# Substitutions in a minibinder for a UDP-glycosyltransferase

The target is a UDP-glycosyltransferase from Pentapetalae, possibly a single domain of it.

Target sequence: MGSLSRDRKPHFVCIPYPAQGHINPMMQLAKILHSRNFHITFVHTEFNRNRLLRSAGPNALDGLPSFRFEAIPDGLPPTDADATQDTPSLCRSTELHCLRPFVDLLRRLNRSGVPPVRCIVSDVAMFFTLDAAEELGVPEVMLWTASTCGLQGYALYDRLIQLGLVPFKGFVCVGGLWVWASNLGLTSPPLTC

Starting binder: GLLDIFAEFAPAAKTLKEMREFKALAREYTSAYIDAMDDGLRDPDDVMAEYHERFQAWAASVQ

The two are predicted to dock like this:
């Protein structure tokens, strides 16, 4: 029966660059999308997931109905859980090592009974997500928030409305769709379509 | 820093082809920056300055 697709929420997978200044704005947007009836998967690195569980307890990442947490390895060698992760090394390691774990996660989500993944929301520093979006045939939005905490989740959501990505209508442009977001506003999608 | 250059220049990509070009340059820069940090043979600030010029040239070429 194909009737379940009519009742399914649009599923956005949100994956920040795994530093606090990037995680917080992505979380704000994810919470707003969830309040607007989206199914959300929020993806941490395993390093940050383990830090959150240790600092906030074993239930910190239980989520809510239609708001789930997942984790992928960042590819860095095991280290002290309290160690600071160096930005250049983390950026290089995620680019080198995260594509396959991330694609495997997305495919697992698509066969798990949750709504199919319809959009990836990522960070300008997470370049492998463009390859993942192309492989899955879904659009992606790239955020940039590193210089300020100043992107308000509502300003970013309004820009997604302006670009026609929300409310989600079940159609995507061939070849993927991407958007830059900053405290100066969103950029338009590629004109190749 | 490293991420600031990405945020400055990524918006110049207006097509998927241009975004792939940006990614390729960003990968090269990240690797050169890490190599400078690891082996100390180059000053990382000199690597940043070199790639800033290369990103500027790329951005001009896609206007």
């Amino acid at each position: 029966m194909g009737s379940l697709s009519r009742d399914r929420k649009p599923h956005f997978v949100c994956i920040p660059y795994p530093a606090q200044g990037h995680i917080n704005p992505m979380m704000q947007l994810a919470k707003i999308l969830h309040s607007r009836n989206f199914h959300i998967t929020f993806v941490h690195t395993e390093f940050n997931r383990n830090r959150l569980l240790r600092s906030a307890g074993p239930n910190a990442l239980d989520g809510l109905p239609s708001f789930r947490f997942e984790a992928i390895p960042d590819g860095l060698p095991p280290t002290d859980a309290d160690a600071t992760q160096d930005t250049p090394s983390l950026c290089r390691s995620t680019e080198l090592h995260c594509l396959r774990p991330f694609v495997d996660l997305l495919r697992r989500l698509n066969r798990s009974g949750v709504p199919p993944v319809r959009c990836i929301v990522s960070d300008v520093a997470m370049f492998f997500t463009l390859d993942a979006a192309e492989e899955l045939g879904v659009p992606e939005v790239m955020l940039w928030t590193a210089s300020t905490c100043g992107l308000q989740g509502y300003a970013l959501y309004d820009r997604l409305i302006q670009l026609g990505l929300v409310p989600f209508k079940g159609f995507v442009c061939v070849g993927g769709l991407w958007v830059w977001a900053s405290n100066l506003g969103l950029t338009s999608p590629p004109l190749t379509c | 820093g490293l991420l600031d250059i990405f945020a400055e220049f990524a918006p110049a990509a207006k097509t998927l082809k241009e975004m792939r070009e940006f990614k390729a340059l960003a990968r090269e820069y990240t690797s050169a920056y890490i190599d400078a940090m690891d082996d100390g043979l180059r000053d990382p600030d000199d690597v940043m300055a070199e790639y800033h010029e290369r990103f500027q040239a790329w951005a001009a070429s896609v206007q």

Every structure and every effect on binding described here is a computed prediction, not a measurement.

## 1. Lys23 to Phe

Lys23, in the binder's second helix, touches target Phe127 and Leu130, hydrogen-bonds to the Phe127 backbone and forms a salt bridge with Asp131. Could Phe here weaken the interaction?

Yes, it likely does, so the starting binder remains the reference, the best design so far. No reliable pose emerges, but a phenyl ring can supply neither polar link.

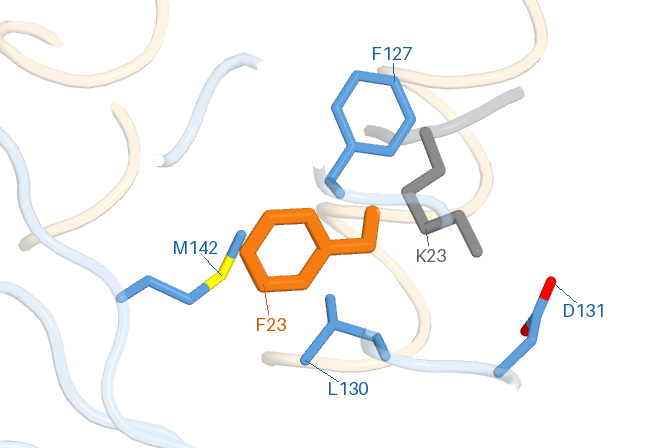
Binder Lys23 (gray) to Phe (orange), with target Phe127, Leu130 and Asp131 (blue). These views use one predicted model apiece and draw its polar contacts as dashes; some don't hold up in repeat predictions, and the text doesn't count them.

## 2. Phe6 to Trp and Asp35 to Phe

Phe6, in the first helix, rests against target Ala125 and Phe127, while Asp35, in the second, pairs with target Arg92. Do these substitutions make the association less stable?

Yes, predicted stability falls, and the reference stands. The pose is uncertain, and neither substitution can be blamed alone.

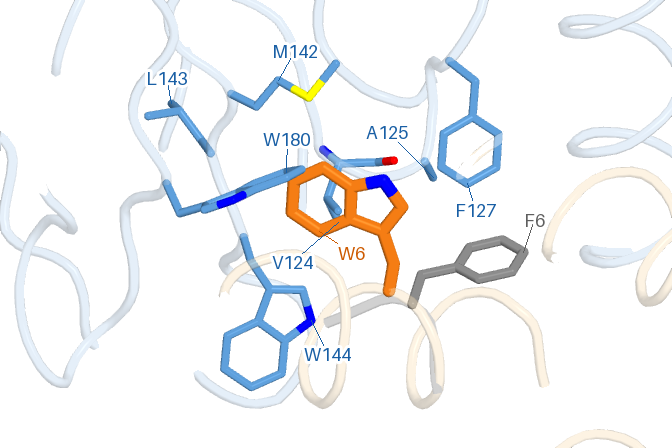
Phe6 to Trp, overlaid on the reference pose near target Ala125, Phe127 and Trp144.

## 3. Ile34 to Val

Ile34, in the second helix, touches target Pro88 and Arg92. Should we worry about shortening it to Val?

No, binding is expected to improve, and this design becomes the reference. Val34 keeps the same partners, so the contacts do not explain the gain.

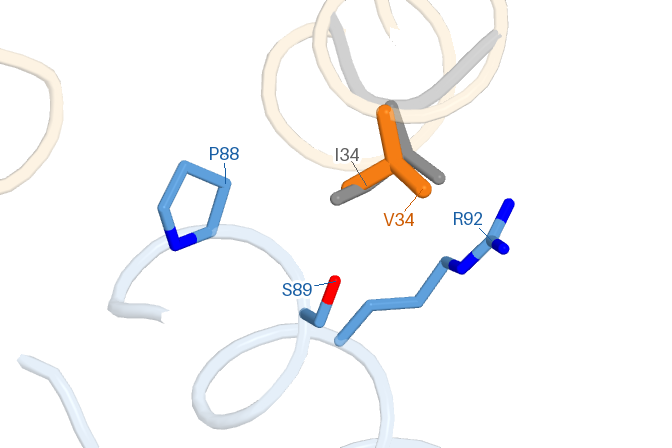
Ile34 to Val, beside target Pro88, Ser89 and Arg92.

## 4. Leu2 to Phe

Leu2, in the binder's opening loop, lies against target Pro88 and Cys91. Could Phe weaken the interaction?

Unlikely; it should strengthen it greatly, and Phe2 is carried forward. The partners are unchanged, but a broad ring probably covers this nonpolar patch more fully.

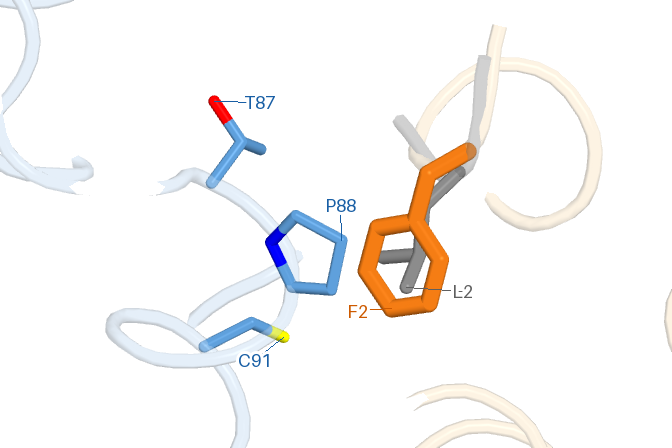
Leu2 to Phe, with target Thr87, Pro88 and Cys91.

## 5. Lys23 to Pro

Lys23 touches target Phe127, bonds to its backbone and pairs with Asp131. Does Pro make the association less stable?

Yes, it is predicted to be far less stable, and Lys23 stays. There is no dependable pose, but proline cannot make lysine's polar links and may also distort the second helix.

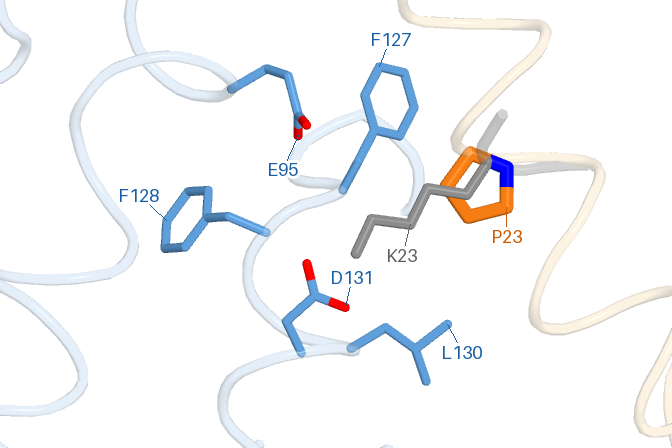
Lys23 to Pro, overlaid on the reference pose near target Phe127 and Asp131.

## 6. Phe2 to Asp

Phe2 covers target Pro88 and Cys91. Is Asp here a threat to binding?

Yes, binding is predicted to worsen sharply, so Phe2 stays. Asp2 instead touches and hydrogen-bonds to target Thr87. The binder shifts: its Met37 leaves target Pro88, and its Ala13 gains a backbone hydrogen bond to target Trp180. These bonds apparently cannot repay the lost nonpolar cover.

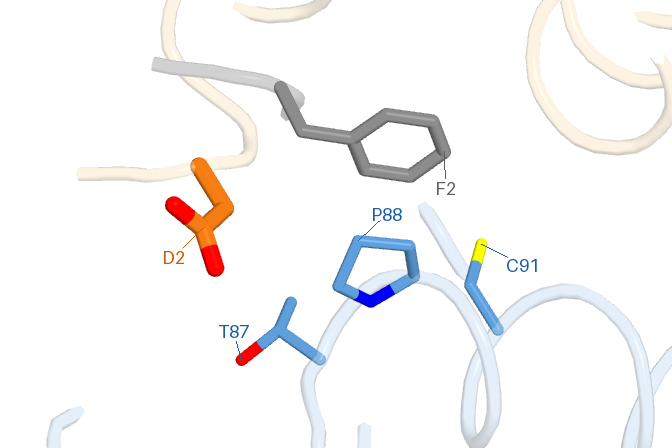
Phe2 to Asp, with target Thr87, Pro88 and Cys91.

## 7. Leu16 to Phe

Leu16, in the second helix, meets target Leu130, Glu134, Gly176 and Trp178. Could Phe weaken the interaction?

Unlikely; it should stay similar, and the reference is unchanged. Phe16 keeps only Leu130 and Glu134, its larger surface perhaps offsetting the loss.

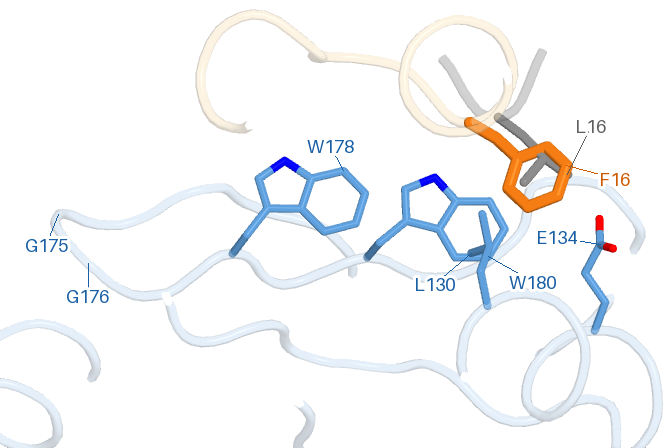
Leu16 to Phe, near target Leu130, Glu134 and Trp178.

## 8. Lys14 to Phe and Phe22 to Met

Lys14, in the loop between the helices, grazes target Trp178, Thr187 and Pro189. Phe22, in the second helix, contacts target Val124. Do these substitutions destabilize the association?

Yes, computed stability drops steeply, and neither is kept. Without a trustworthy pose or separate tests, the cause remains open.

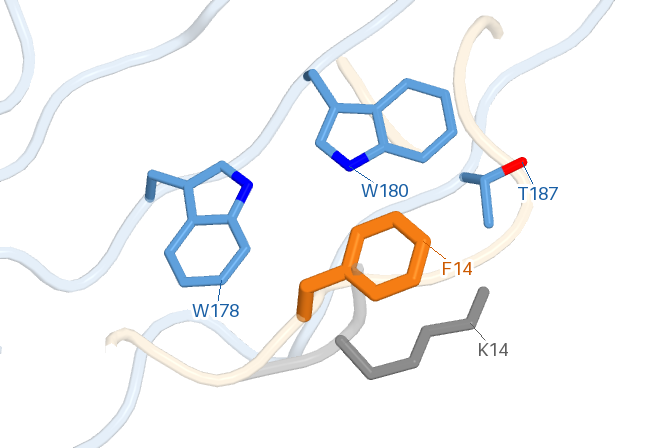
Lys14 to Phe, overlaid on the reference pose near target Trp178, Trp180 and Thr187.

## 9. Asp38 to Ser

Asp38, in the second helix, forms a salt bridge with target Arg92. Should Ser here worry us?

No, predicted binding hardly changes, and the reference keeps Asp38. Ser38 has no lasting partner, while binder Pro11 and Lys14 settle against target Trp178 and Thr187, respectively. The bridge seems dispensable.

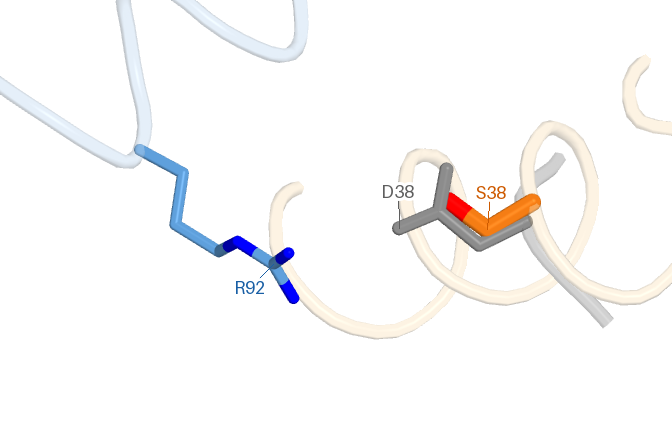
Asp38 to Ser, with target Arg92.

## 10. Tyr33 to Ile

Tyr33, in the second helix, leans on target Pro88. Could Ile weaken the interaction?

Unlikely; it should be much the same, and Tyr33 stays. Ile33 still reaches Pro88, suggesting that a ring is optional. Binder Phe2, Pro11 and Leu16 gain contacts with target Thr87, Trp144 and Trp180, respectively.

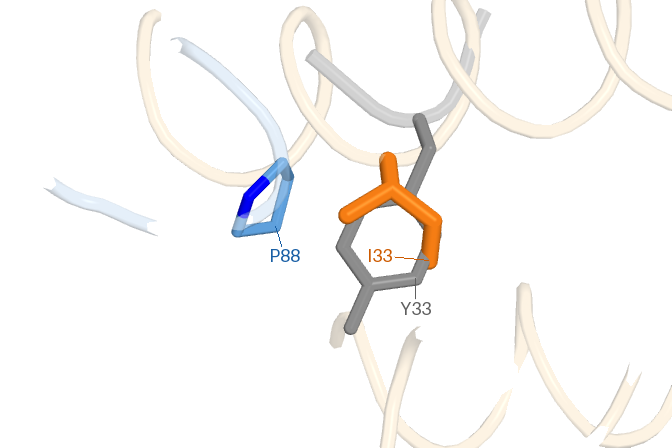
Tyr33 to Ile, with target Pro88.

## 11. Ala7 to Gly and Met37 to Gln

Ala7, in the first helix, touches target Trp144, and Met37, in the second, touches target Pro88. Do these substitutions make the association less stable?

No, it is predicted to become more stable, and both enter the reference. Gly7 only skims Trp144, while Gln37 stays against Pro88. Binder Ala10 and Pro11 now reach target Trp178, and binder Lys23 hydrogen-bonds to the target's Val124 backbone. The binder may seat more snugly, though neither substitution earns the credit alone.

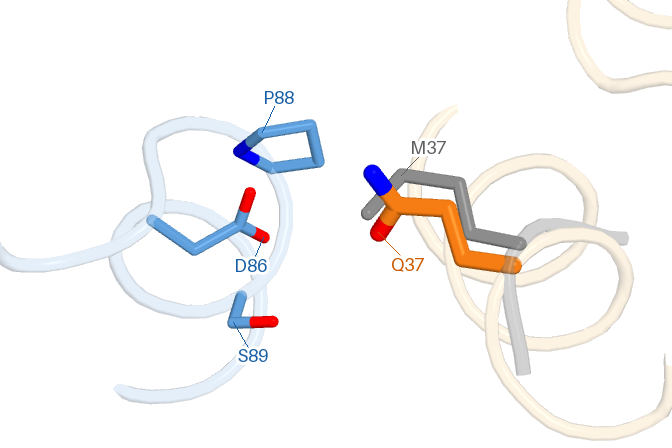
Met37 to Gln, near target Asp86, Pro88 and Ser89.

## 12. Phe2 to Leu and Thr15 to Ile

Phe2 sits on target Pro88 and Cys91, while Thr15, in the connecting loop, brushes target Trp180. Is this pair cause for concern?

Yes, predicted binding is far worse, and the reference holds. The binder lies differently, with Leu2 faintly touching target Val174, and Ile15 grazing target Phe171 and Val174. Design 4 points to the lost ring, though Ile15 may contribute.

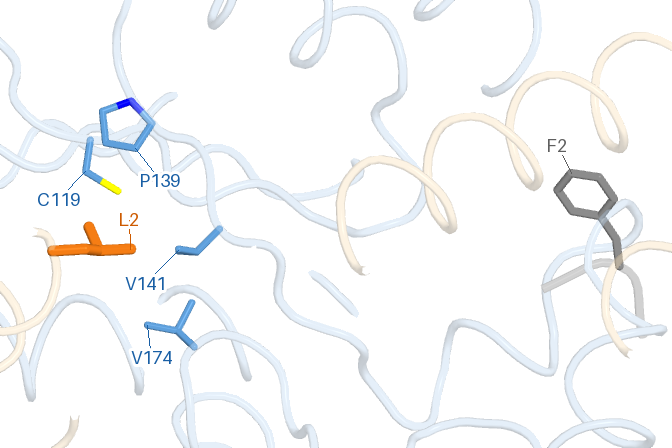
Phe2 to Leu, with the reference binder overlaid, near target Pro139, Val141 and Val174.

## 13. Asp35 to Ala

Asp35 forms a salt bridge from the second helix to target Arg92. Could Ala weaken the interaction?

Unlikely; it should stay similar, and Asp35 is retained. Ala35 makes no consistent contact, so this bridge probably adds little, as is common where water competes for charges.

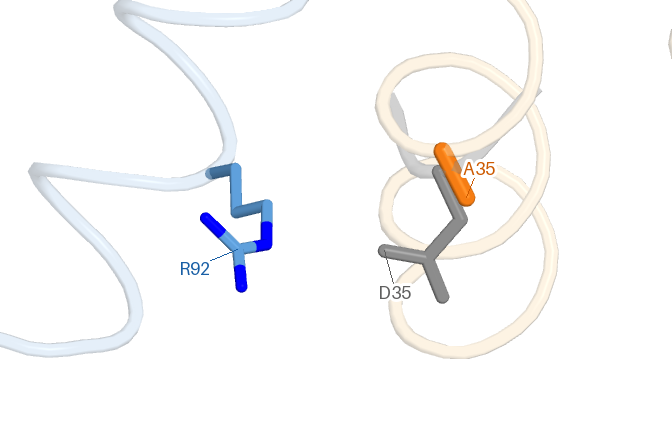
Asp35 to Ala, with target Arg92.

## 14. Lys14 to Asn

Lys14, in the connecting loop, now lightly touches target Trp180. Does Asn make the association less stable?

No, modelled stability is about the same, and Lys14 stays. Asn14 hydrogen-bonds to target Thr187, perhaps merely replacing a bond to water.

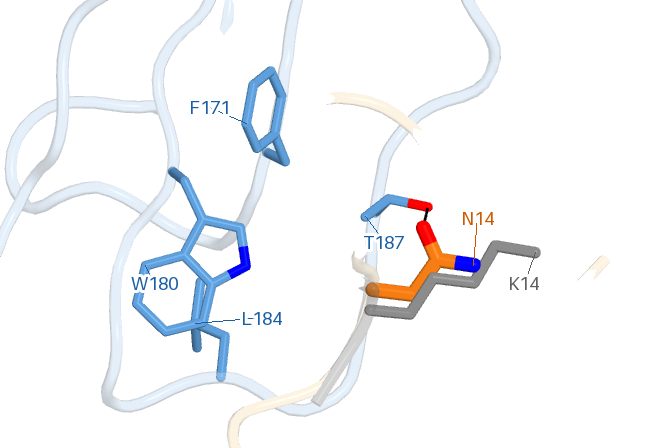
Lys14 to Asn, near target Trp180 and Thr187.

## 15. Ala10 to Met

Ala10, in the first helix, nestles against target Val124 and Trp178. Should we fear for binding with Met here?

Yes, it is predicted to worsen, so Ala10 stays. Met10 keeps both partners and adds target Trp180, but binder Arg27 loses its hydrogen bond to the target's Phe127 backbone. The extra bulk may disturb the fit.

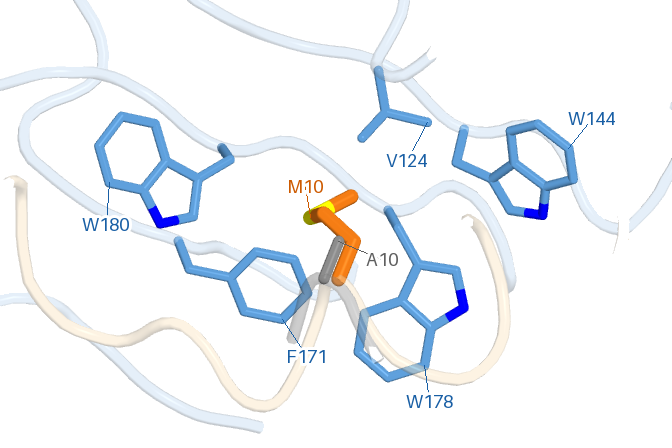
Ala10 to Met, among target Val124, Trp178 and Trp180.

## 16. Leu3 to Trp

Leu3, in the first helix, contacts target Tyr17 and Thr87. Could Trp weaken the interaction?

Yes, it likely does, and Leu3 stays. Trp3 adds target Cys91, Ala125 and Trp144, and binder Phe2 and Lys23 also gain contacts. However, binder Phe6, Ala10 and Leu16 lose target Ala125, Trp178 and Leu130, respectively. The large ring seems to gain ground at other residues' expense.

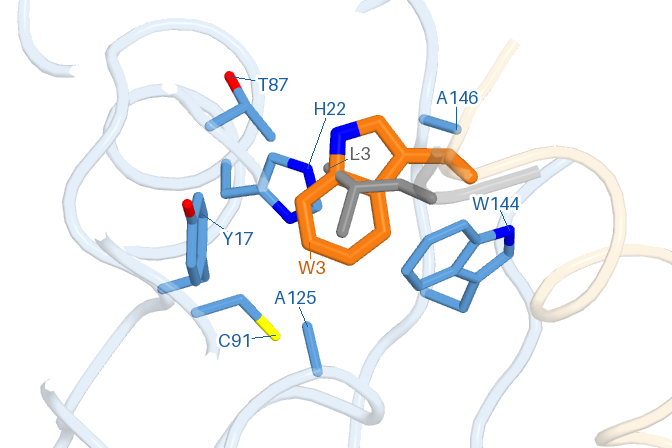
Leu3 to Trp, among target Tyr17, Thr87, Cys91, Ala125 and Trp144.

## 17. Leu16 to Phe and Tyr33 to Ala

Along the second helix, Leu16 touches target Leu130 and Trp180, and Tyr33 touches target Pro88. Do these substitutions make the association less stable?

Yes, predicted stability falls, and neither is kept. Phe16 meets target Leu130 and Ser182, while Ala33 scarcely reaches Pro88. New contacts elsewhere include a hydrogen bond from binder Gln37 to target Asp86. Since Phe16 alone is neutral on an earlier reference, lost bulk at position 33 is the likelier cause, though unproven.

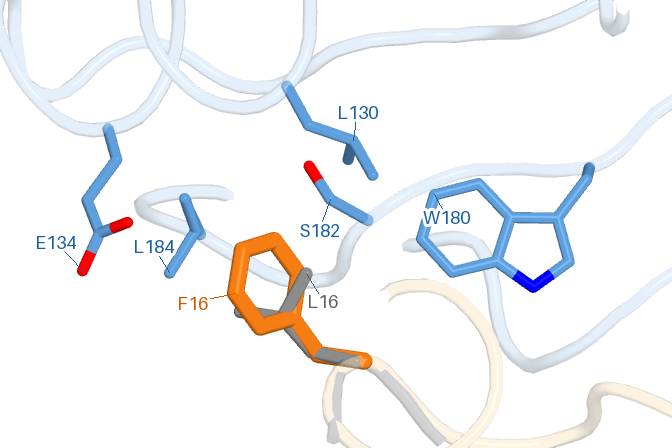
Leu16 to Phe, near target Leu130, Trp180 and Ser182.

## What this target wants from a binder

Design 11 is the best overall, carrying Phe2, Gly7, Val34 and Gln37. It has a confidently modelled interface and is predicted to bind far better than the start.

Its sequence: GFLDIFGEFAPAAKTLKEMREFKALAREYTSAYVDAQDDGLRDPDDVMAEYHERFQAWAASVQ

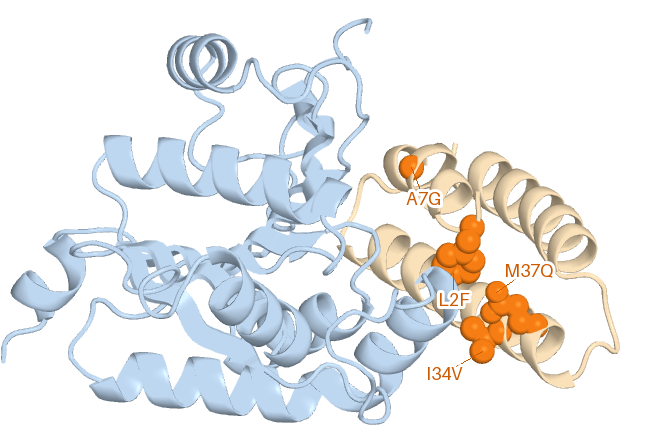
The final complex, with the target pale blue, the binder pale orange and side chains that differ from the start as orange spheres.

The predictions favor nonpolar cover around target Pro88 and Cys91. At binder position 2, Phe does much better than Leu or Asp. Val is preferred to Ile at 34, and either Tyr or Ile serves at 33. Gly7 and Gln37 are supported only as a pair.

Around target Phe127, they favor Lys at binder position 23, where a long, flexible side chain can donate hydrogen bonds to the target backbone. Binder Arg20 pairs with target Glu134, and binder Arg27 with target Glu95 and Asp131, though neither is varied here. Binder Phe6, Met19 and Phe22 add nonpolar contact, but their individual worth is untested. Either salt bridge to target Arg92 appears expendable on its own.

Modest side chains are favored in the binder's first helix, with Leu at 3 and Ala at 10. The predictions argue against Trp at 3, Met at 10, Asp at 2, and Phe or Pro at 23, and suggest judging any new contact by what it displaces.